Client: What surface of the target does this nanobody cover?

Consultant: A mostly helical patch on a transcriptional regulator from Pseudomonadota. Leucines and alanines form its nonpolar middle, bordered by an arginine, a glutamine and several acidic residues.

Client: Here is the target: MKPGHAVCALRALAHDSRLAAFRLLVQAGPGGLTVGELREALDLPPATLTAHLNQLRANGLVVDEREGRVIRVRADYAAMEALLGSLTENCCGGQACPPSKPGNPPALPKSRKTTR

And the starting nanobody: EVQLLESGGGLVQPGGSLRLSCAASGFTIFPFAMSWVRQAPGKGPEWVSGIDALDGNTYYADSVKGRFTISRDNSKNTLYLQMNSLRAEDTAVYYCAKDRTYIVGPGDFSYRGQGTLVTVSS

Computed backbone of the complex, before any changes:
């Protein structure tokens, strides 16, 4: 992915509602969500959602499919993978990244959450 | 047709455990937050627990914290409530409810199933 394309994609995601919309679409899977489902889940006015979706569309992050009178929106997984690849390529110059703490070792290892 | 169907209720002794399930059909529980609500005989509905759609954040009424665990499996379109250390005051009809948004909100229980009865009794 060209650097200018990555910046445009990041700008499209740099808004609370647009990021939430994109994450909902990514987690919905290849079937996506209808515009109605997105509008309801995000609690957005129709015109506001349209403007947000247009920004995601213009930057290639989502695609539409018309199902009669209903519009279904899907994440573009190839675009998402290209963006993530651009951000993570050649991490640490191709070497294993060191632990996040360069100085004193941490006092305790972090616990993963336990289901209670 | 859009439905929520609760199951897993029954008669249990104090200190016992039950696992409730809520199967959704006709819609997907994703992208919505989901909650459990209960109604004891002769009382109004009481919100019990909720779970957000995205970050998996869970919330509990003070009366059930540490004893109940909410979970969801979006691939099975199902919500769960694990109830441990049950008490007589937990006796109620338990309903699963769809929240309006992807985040658990204050007490809107308008879209819910038919419920499953939990009786905690010696």
């Amino acid at each position: 992915m060209k650097p200018g394309h990555a910046v445009c994609a990041l700008r499209a995601l740099a808004h609370d509602s647009r990021l939430a919309a994109f994450r909902l679409l990514v987690q919905a899977g290849p079937g996506g969500l209808t515009v109605g489902e997105l509008r309801e889940a995000l609690d957005l006015p129709p015109a506001t959602l349209t403007a947000h979706l247009n920004q995601l569309r213009a930057n290639g992050l989502v695609v539409d499919e018309r199902e009669g009178r209903v519009i279904r929106v899907r994440a573009d997984y190839a675009a998402m993978e290209a963006l993530l690849g651009s951000l993570t390529e050649n991490c640490c110059g191709g070497q294993a990244c060191p632990p996040s703490k360069p100085g004193n070792p941490p006092a305790l290892p972090k616990s993963r959450k336990t289901t209670r | 047709e859009v439905q929520l169907l609760e199951s897993g209720g029954g008669l249990v002794q104090p200190g016992g455990s039950l696992r409730l399930s809520c199967a959704a059909s006709g819609f997907t529980i994703f992208p919505f937050a989901m909650s459990w609500v209960r109604q004891a005989p002769g009382k109004g509905p009481e919100w019990v627990s909720g779970i957000d759609a995205l970050d998996g954040n869970t919330y509990y009424a003070d009366s059930v914290k540490g004893r109940f665990t909410i979970s969801r499996d979006n691939s099975k379109n199902t919500l769960y409530l694990q109830m441990n250390s049950l008490r007589a005051e937990d006796t109620a009809v338990y309903y699963c409810a769809k929240d309006r948004t992807y985040i658990v909100g204050p007490g809107d229980f308008s879209y819910r199933g038919q419920g499953t009865l939990v009786t905690v009794s010696s």

How should I read the results?

Consultant: Every structure and outcome here is a computer prediction of binding, not a measurement. Numbering runs sequentially along each chain rather than by an antibody scheme. Each mutant is compared with the template, the best design so far, and all mutations are in the binder.

Client: What does Leu54Glu + Thr101Leu do?

Consultant: It scores far below the template. Leu54 in CDR2 lies against the target's Arg23, Leu24 and Gln27, and Thr101 in CDR3 against its Asp43. The mutant cannot be placed reliably. A charge beside leucine and a greasy group beside aspartate both look mismatched, but their effects cannot be separated.

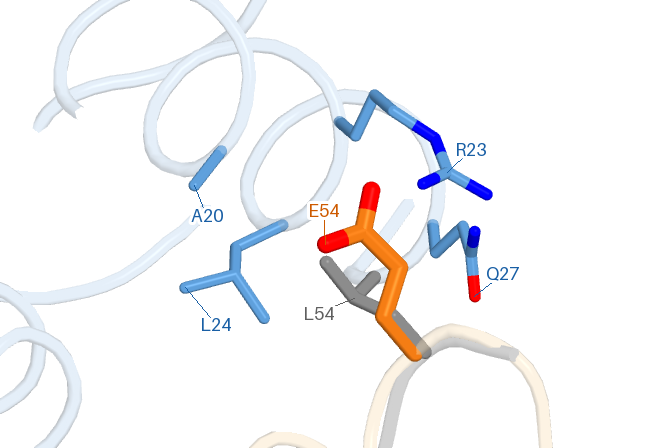
Leu54Glu on the template's pose, with the old side chain gray, the new one orange, and target residues Ala20, Arg23, Leu24 and Gln27 blue. The close-ups each come from a single predicted structure, whose polar contacts are dashed; some don't hold up in repeat predictions, and the text doesn't count them.

Client: And Phe32Tyr + Asp55Glu?

Consultant: The predicted effect is negative. Either ring at CDR1 position 32 rests on the target's Glu40 and Ala41, and either acid at CDR2 position 55 forms a salt bridge with its Arg23. The unchanged contacts leave the loss unexplained.

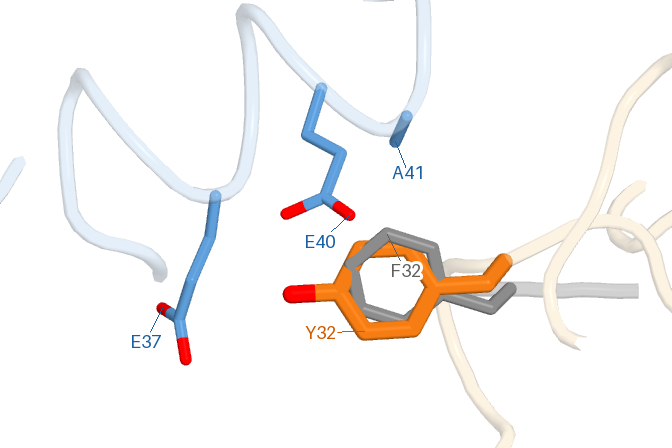
Phe32Tyr beside the target's Glu37, Glu40 and Ala41.

Client: How does Pro31Leu + Arg100His fare?

Consultant: It is predicted to weaken binding greatly. Pro31 in CDR1 nestles against the target's Leu24, Leu33 and Ala41, while Arg100 in CDR3 only grazes its Glu40 and Ala41. No dependable arrangement emerges for the mutant. Compact, rigid proline may shape the loop to this patch, though either mutation could be responsible.

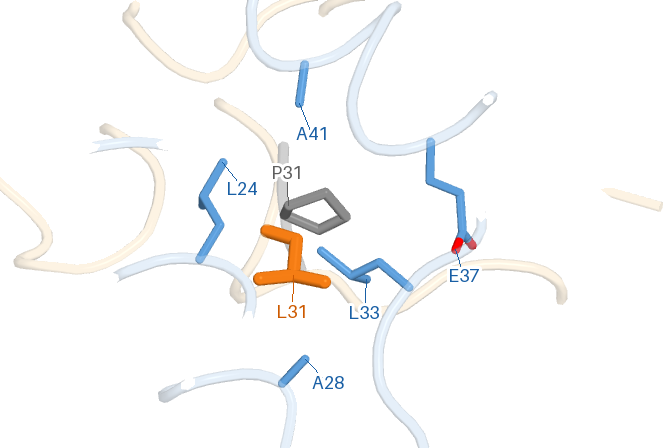
Pro31Leu on the template's pose, near the target's Leu24, Leu33 and Ala41.

Client: What about Phe32Arg?

Consultant: It is predicted to destabilize the complex severely. An arginine near the target's Glu40 sounds attractive, yet the binder no longer finds a convincing position. The flat ring probably covers Ala41 and the hydrocarbon part of Glu40 in a way that a flexible, charged chain cannot.

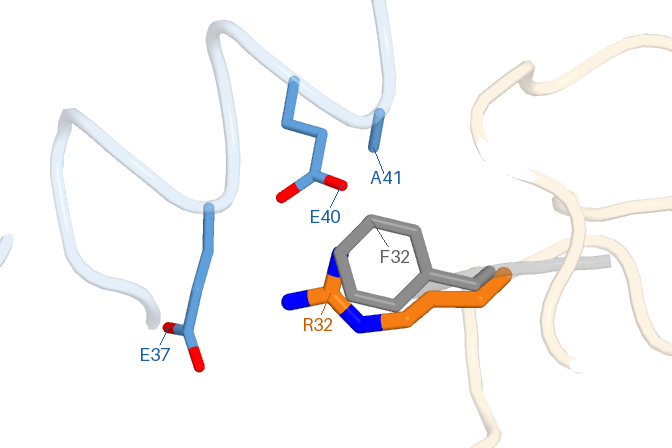
Phe32Arg on the template's pose, with the target's Glu37, Glu40 and Ala41.

Client: What happens with Arg100Gly + Tyr102Thr?

Consultant: The predicted effect is strongly negative, and the mutant's placement is uncertain. Tyr102 in CDR3 leans on the target's Leu42 and makes a backbone-to-backbone hydrogen bond with its Ala41. Threonine offers less packing surface, and glycine may loosen the loop. Either could matter.

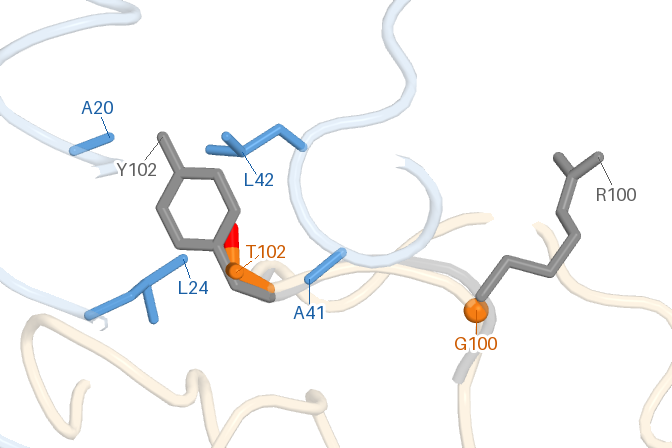
Arg100Gly + Tyr102Thr on the template's pose, with the target's Ala20, Leu24, Ala41 and Leu42.

Client: And Ile103Arg?

Consultant: It scores above the template and replaces it. Neither isoleucine nor arginine at this CDR3 position keeps a lasting contact with the target, so the contacts do not account for the gain.

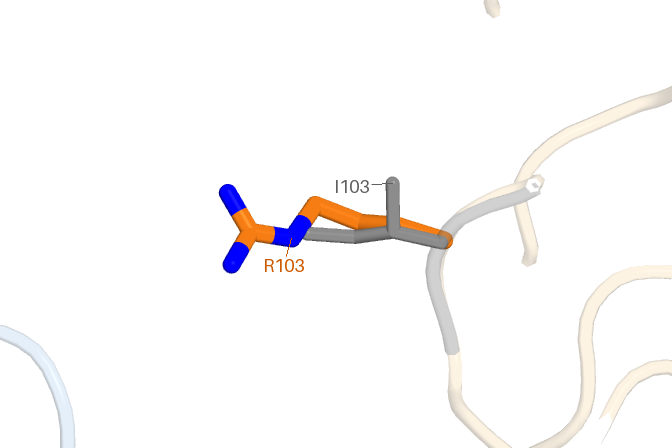
Ile103Arg, with no target residue near enough to draw.

Client: How does Pro31Ser + Tyr102Ala compare?

Consultant: It scores far below the new template. There, Tyr102 reaches the target's Ala20, Leu24, Ala41 and Leu42, while Pro31 meets its Leu24, Leu33 and Ala41. The mutant has no trustworthy pose, plausibly because both mutations withdraw hydrocarbon from the nonpolar middle of the site.

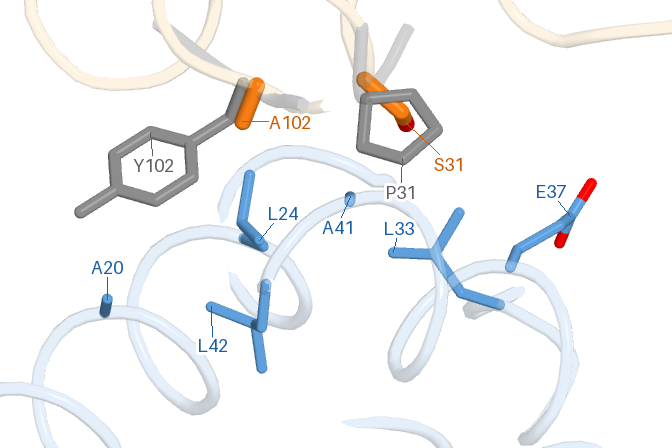
Pro31Ser + Tyr102Ala on the template's pose, with the target's Ala20, Leu24, Leu33, Ala41 and Leu42.

Client: What does Arg100Tyr do?

Consultant: It is predicted to weaken binding sharply. Arg100 only brushes the target's Glu40 and Ala41, yet replacing it alone leaves the complex poorly defined. Its charge may complement this acidic edge from a distance, or it may support the shape of CDR3.

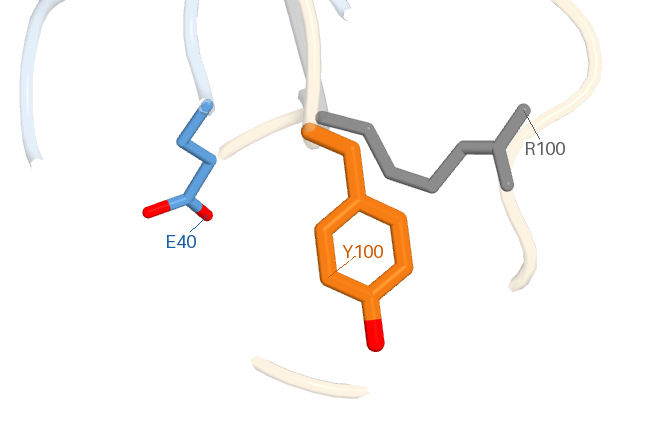
Arg100Tyr on the template's pose, near the target's Glu40.

Client: What about Phe30Leu + Asn57Asp?

Consultant: This pair is predicted to strengthen binding, and both mutations join the template. Phe30 in CDR1 contacts the target's Leu24, Gln27 and Ala28; leucine keeps Gln27 and Ala28. Asn57 in CDR2 has no stable partner, whereas aspartate just reaches the target's Lys110. The binder also shifts, and its Tyr102 leaves the target's Ala20. A smaller nonpolar side chain or a faint charge attraction might help, but neither is tested alone.

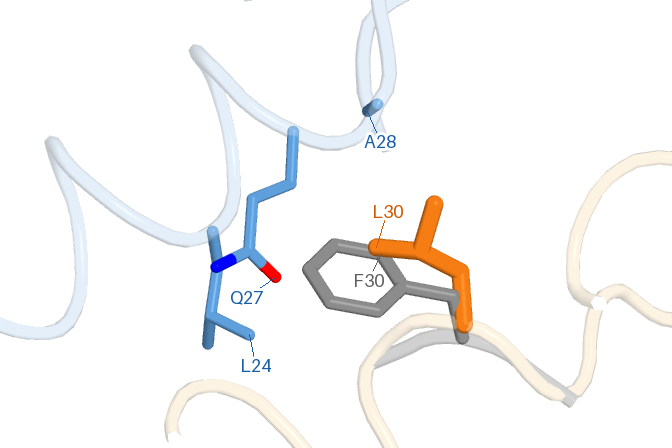
Phe30Leu, with the old binder laid onto the new pose, beside the target's Leu24, Gln27 and Ala28.

Client: And Pro31Gly + Asp55Gly?

Consultant: The predicted effect is large and negative, with no reliable placement. Glycine removes both the proline ring that meets the target's Leu24 and Leu33 and the carboxylate that pairs with its Arg23. Extra flexibility in both loops may add to the cost.

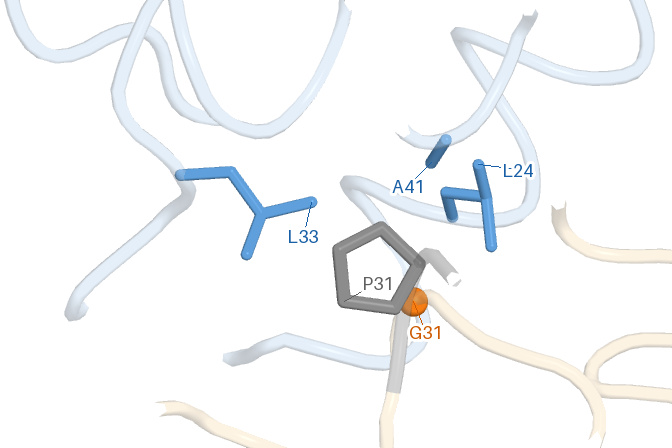
Pro31Gly beside the target's Leu24, Leu33 and Ala41.

Client: How does Asp55Gln fare?

Consultant: It is predicted to destabilize the complex. The salt bridge with the target's Arg23 dwindles to a glancing contact, and the binder moves. Glutamine is polar but neutral, so the charge seems useful. Glutamate keeps the bridge in an earlier losing pair, so length may count too.

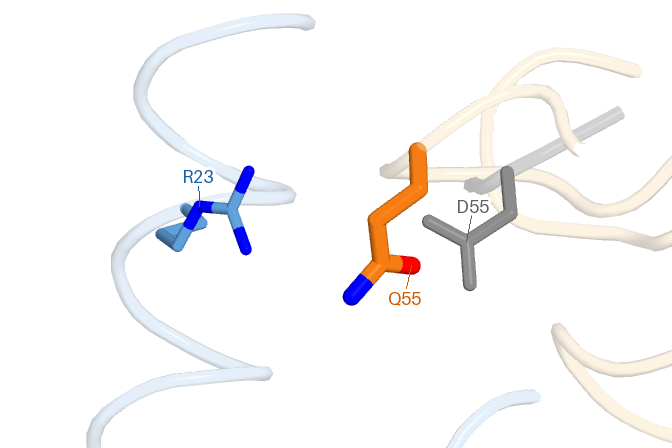
Asp55Gln next to the target's Arg23.

Client: What happens with Phe32His + Leu54Gln?

Consultant: It scores far below the template. Leu54 now lies against the target's Ala20, Arg23 and Leu24, with a backbone hydrogen bond to its Gln27, while Phe32 still covers its Glu40 and Ala41. The mutant's contacts cannot be assigned with confidence. Both replacements are more polar, which probably suits these packing positions poorly.

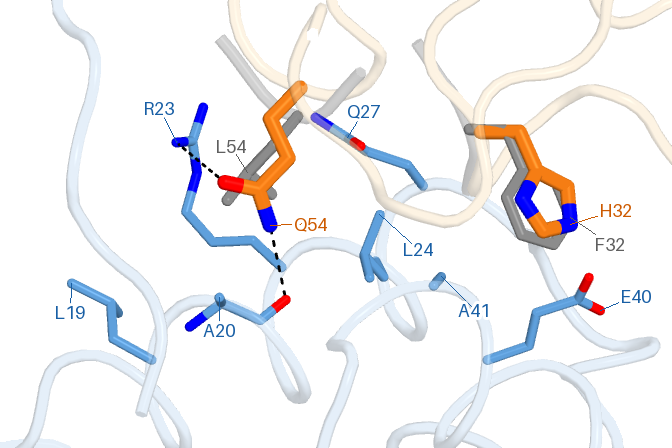
Phe32His + Leu54Gln among the target's Ala20, Arg23, Leu24, Gln27, Glu40 and Ala41.

Client: What about Arg100Gln?

Consultant: It is predicted to weaken binding substantially. Glutamine skims the target's Glu40 and Ala41 just as arginine does, so direct contacts offer no explanation. Histidine, glycine, tyrosine and glutamine all lack arginine's full positive charge, which fits an electrostatic role without proving one.

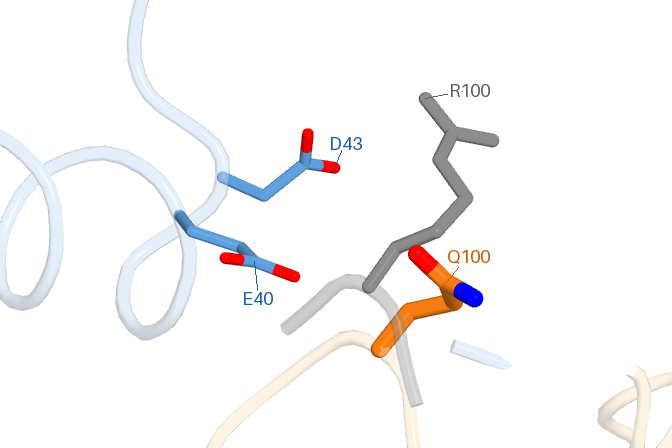
Arg100Gln near the target's Glu40 and Asp43.

Client: And Phe32Tyr by itself?

Consultant: The predicted effect is roughly neutral, and the template keeps phenylalanine. Tyrosine preserves the packing against the target's Glu40 and Ala41 and adds a hydrogen bond to Glu40, which may only repay the cost of displacing water. This points toward Asp55Glu as the trouble in the earlier pair, although the template has since changed.

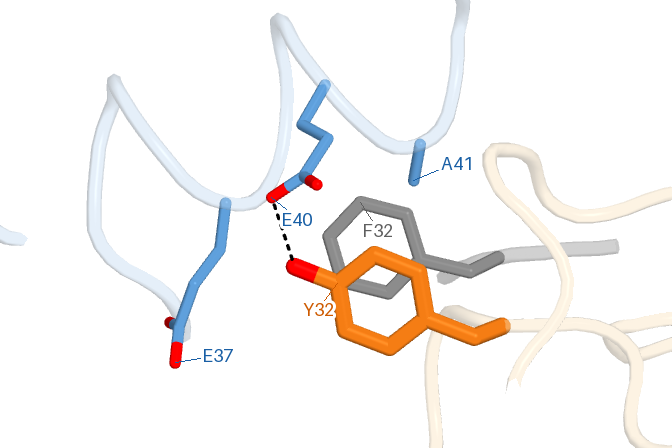
Phe32Tyr with the target's Glu37, Glu40 and Ala41.

Client: How does Asp57Asn + Tyr102Leu compare?

Consultant: It is predicted to destabilize the complex markedly. Position 57 loses its faint contact with the target's Lys110. Leu102 keeps the backbone hydrogen bond and packing with the target's Ala41, but meets Leu24 instead of Leu42. The binder shifts, bringing its Thr28 into a backbone hydrogen bond with the target's Glu37 and its Phe32 against the same residue. These new contacts evidently fail to compensate, and the blame cannot be divided between the mutations.

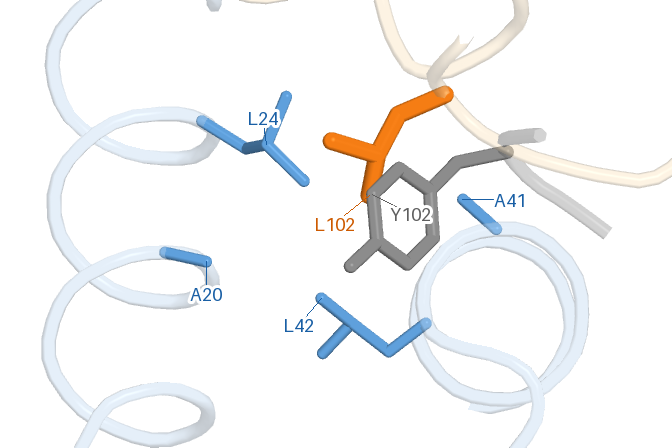
Tyr102Leu beside the target's Ala20, Leu24, Ala41 and Leu42.

Client: What does Ser35Arg + Phe109Val do?

Consultant: The predicted effect is positive, so both are carried forward. Neither position 35 in CDR1 nor position 109 in CDR3 has a persistent target contact before or after. The pose changes, which suggests an indirect effect on how the loops sit, but the contacts give no reason for the gain.

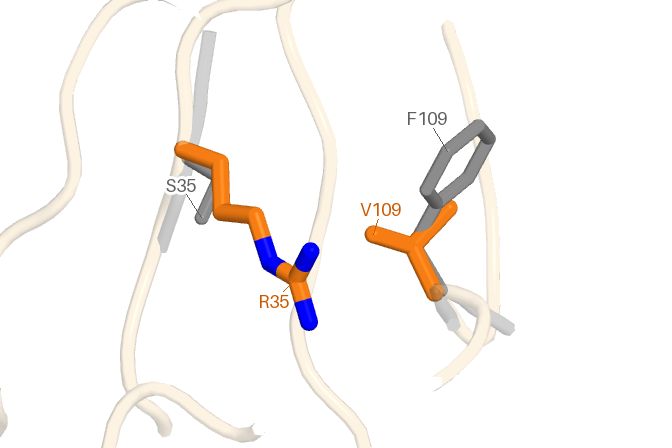
Ser35Arg + Phe109Val, with no target residue close enough to show.

Client: Which design comes out best overall?

Consultant: The one carrying Phe30Leu + Ser35Arg + Asn57Asp + Ile103Arg + Phe109Val. It scores far above the start, and its interface is predicted with moderate confidence.

Its sequence is: EVQLLESGGGLVQPGGSLRLSCAASGFTILPFAMRWVRQAPGKGPEWVSGIDALDGDTYYADSVKGRFTISRDNSKNTLYLQMNSLRAEDTAVYYCAKDRTYRVGPGDVSYRGQGTLVTVSS

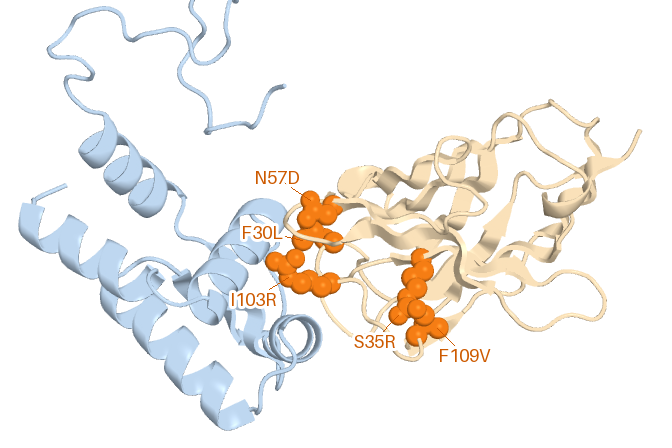
The whole final complex, with the target pale blue, the binder pale orange and the side chains that differ from the start as orange spheres.

Client: So what does this target want from a binder?

Consultant: The predictions favor nonpolar packing in the middle and complementary charges at the edges. For packing, they favor Pro31 against the target's Leu24 and Leu33, Leu54 against its Ala20, Arg23 and Leu24, and Leu30 against its Gln27 and Ala28. They also favor phenylalanine or tyrosine at position 32, over the target's Glu40 and Ala41, and Tyr102 against its Leu42, with a backbone hydrogen bond to its Ala41. Of these positions, only 32 is tested alone.

At the edges, Asp55 pairs with the target's Arg23, Thr101 rests on its Asp43, and Lys98, which is never mutated, forms a salt bridge with its Glu40. Arginine is strongly favored at position 100 despite its slight contact.

The predictions argue against putting charged, more polar or tiny side chains in the central packing positions, and against neutralizing Asp55 or Arg100. The predicted gains come from keeping that core and changing residues at or beyond its rim.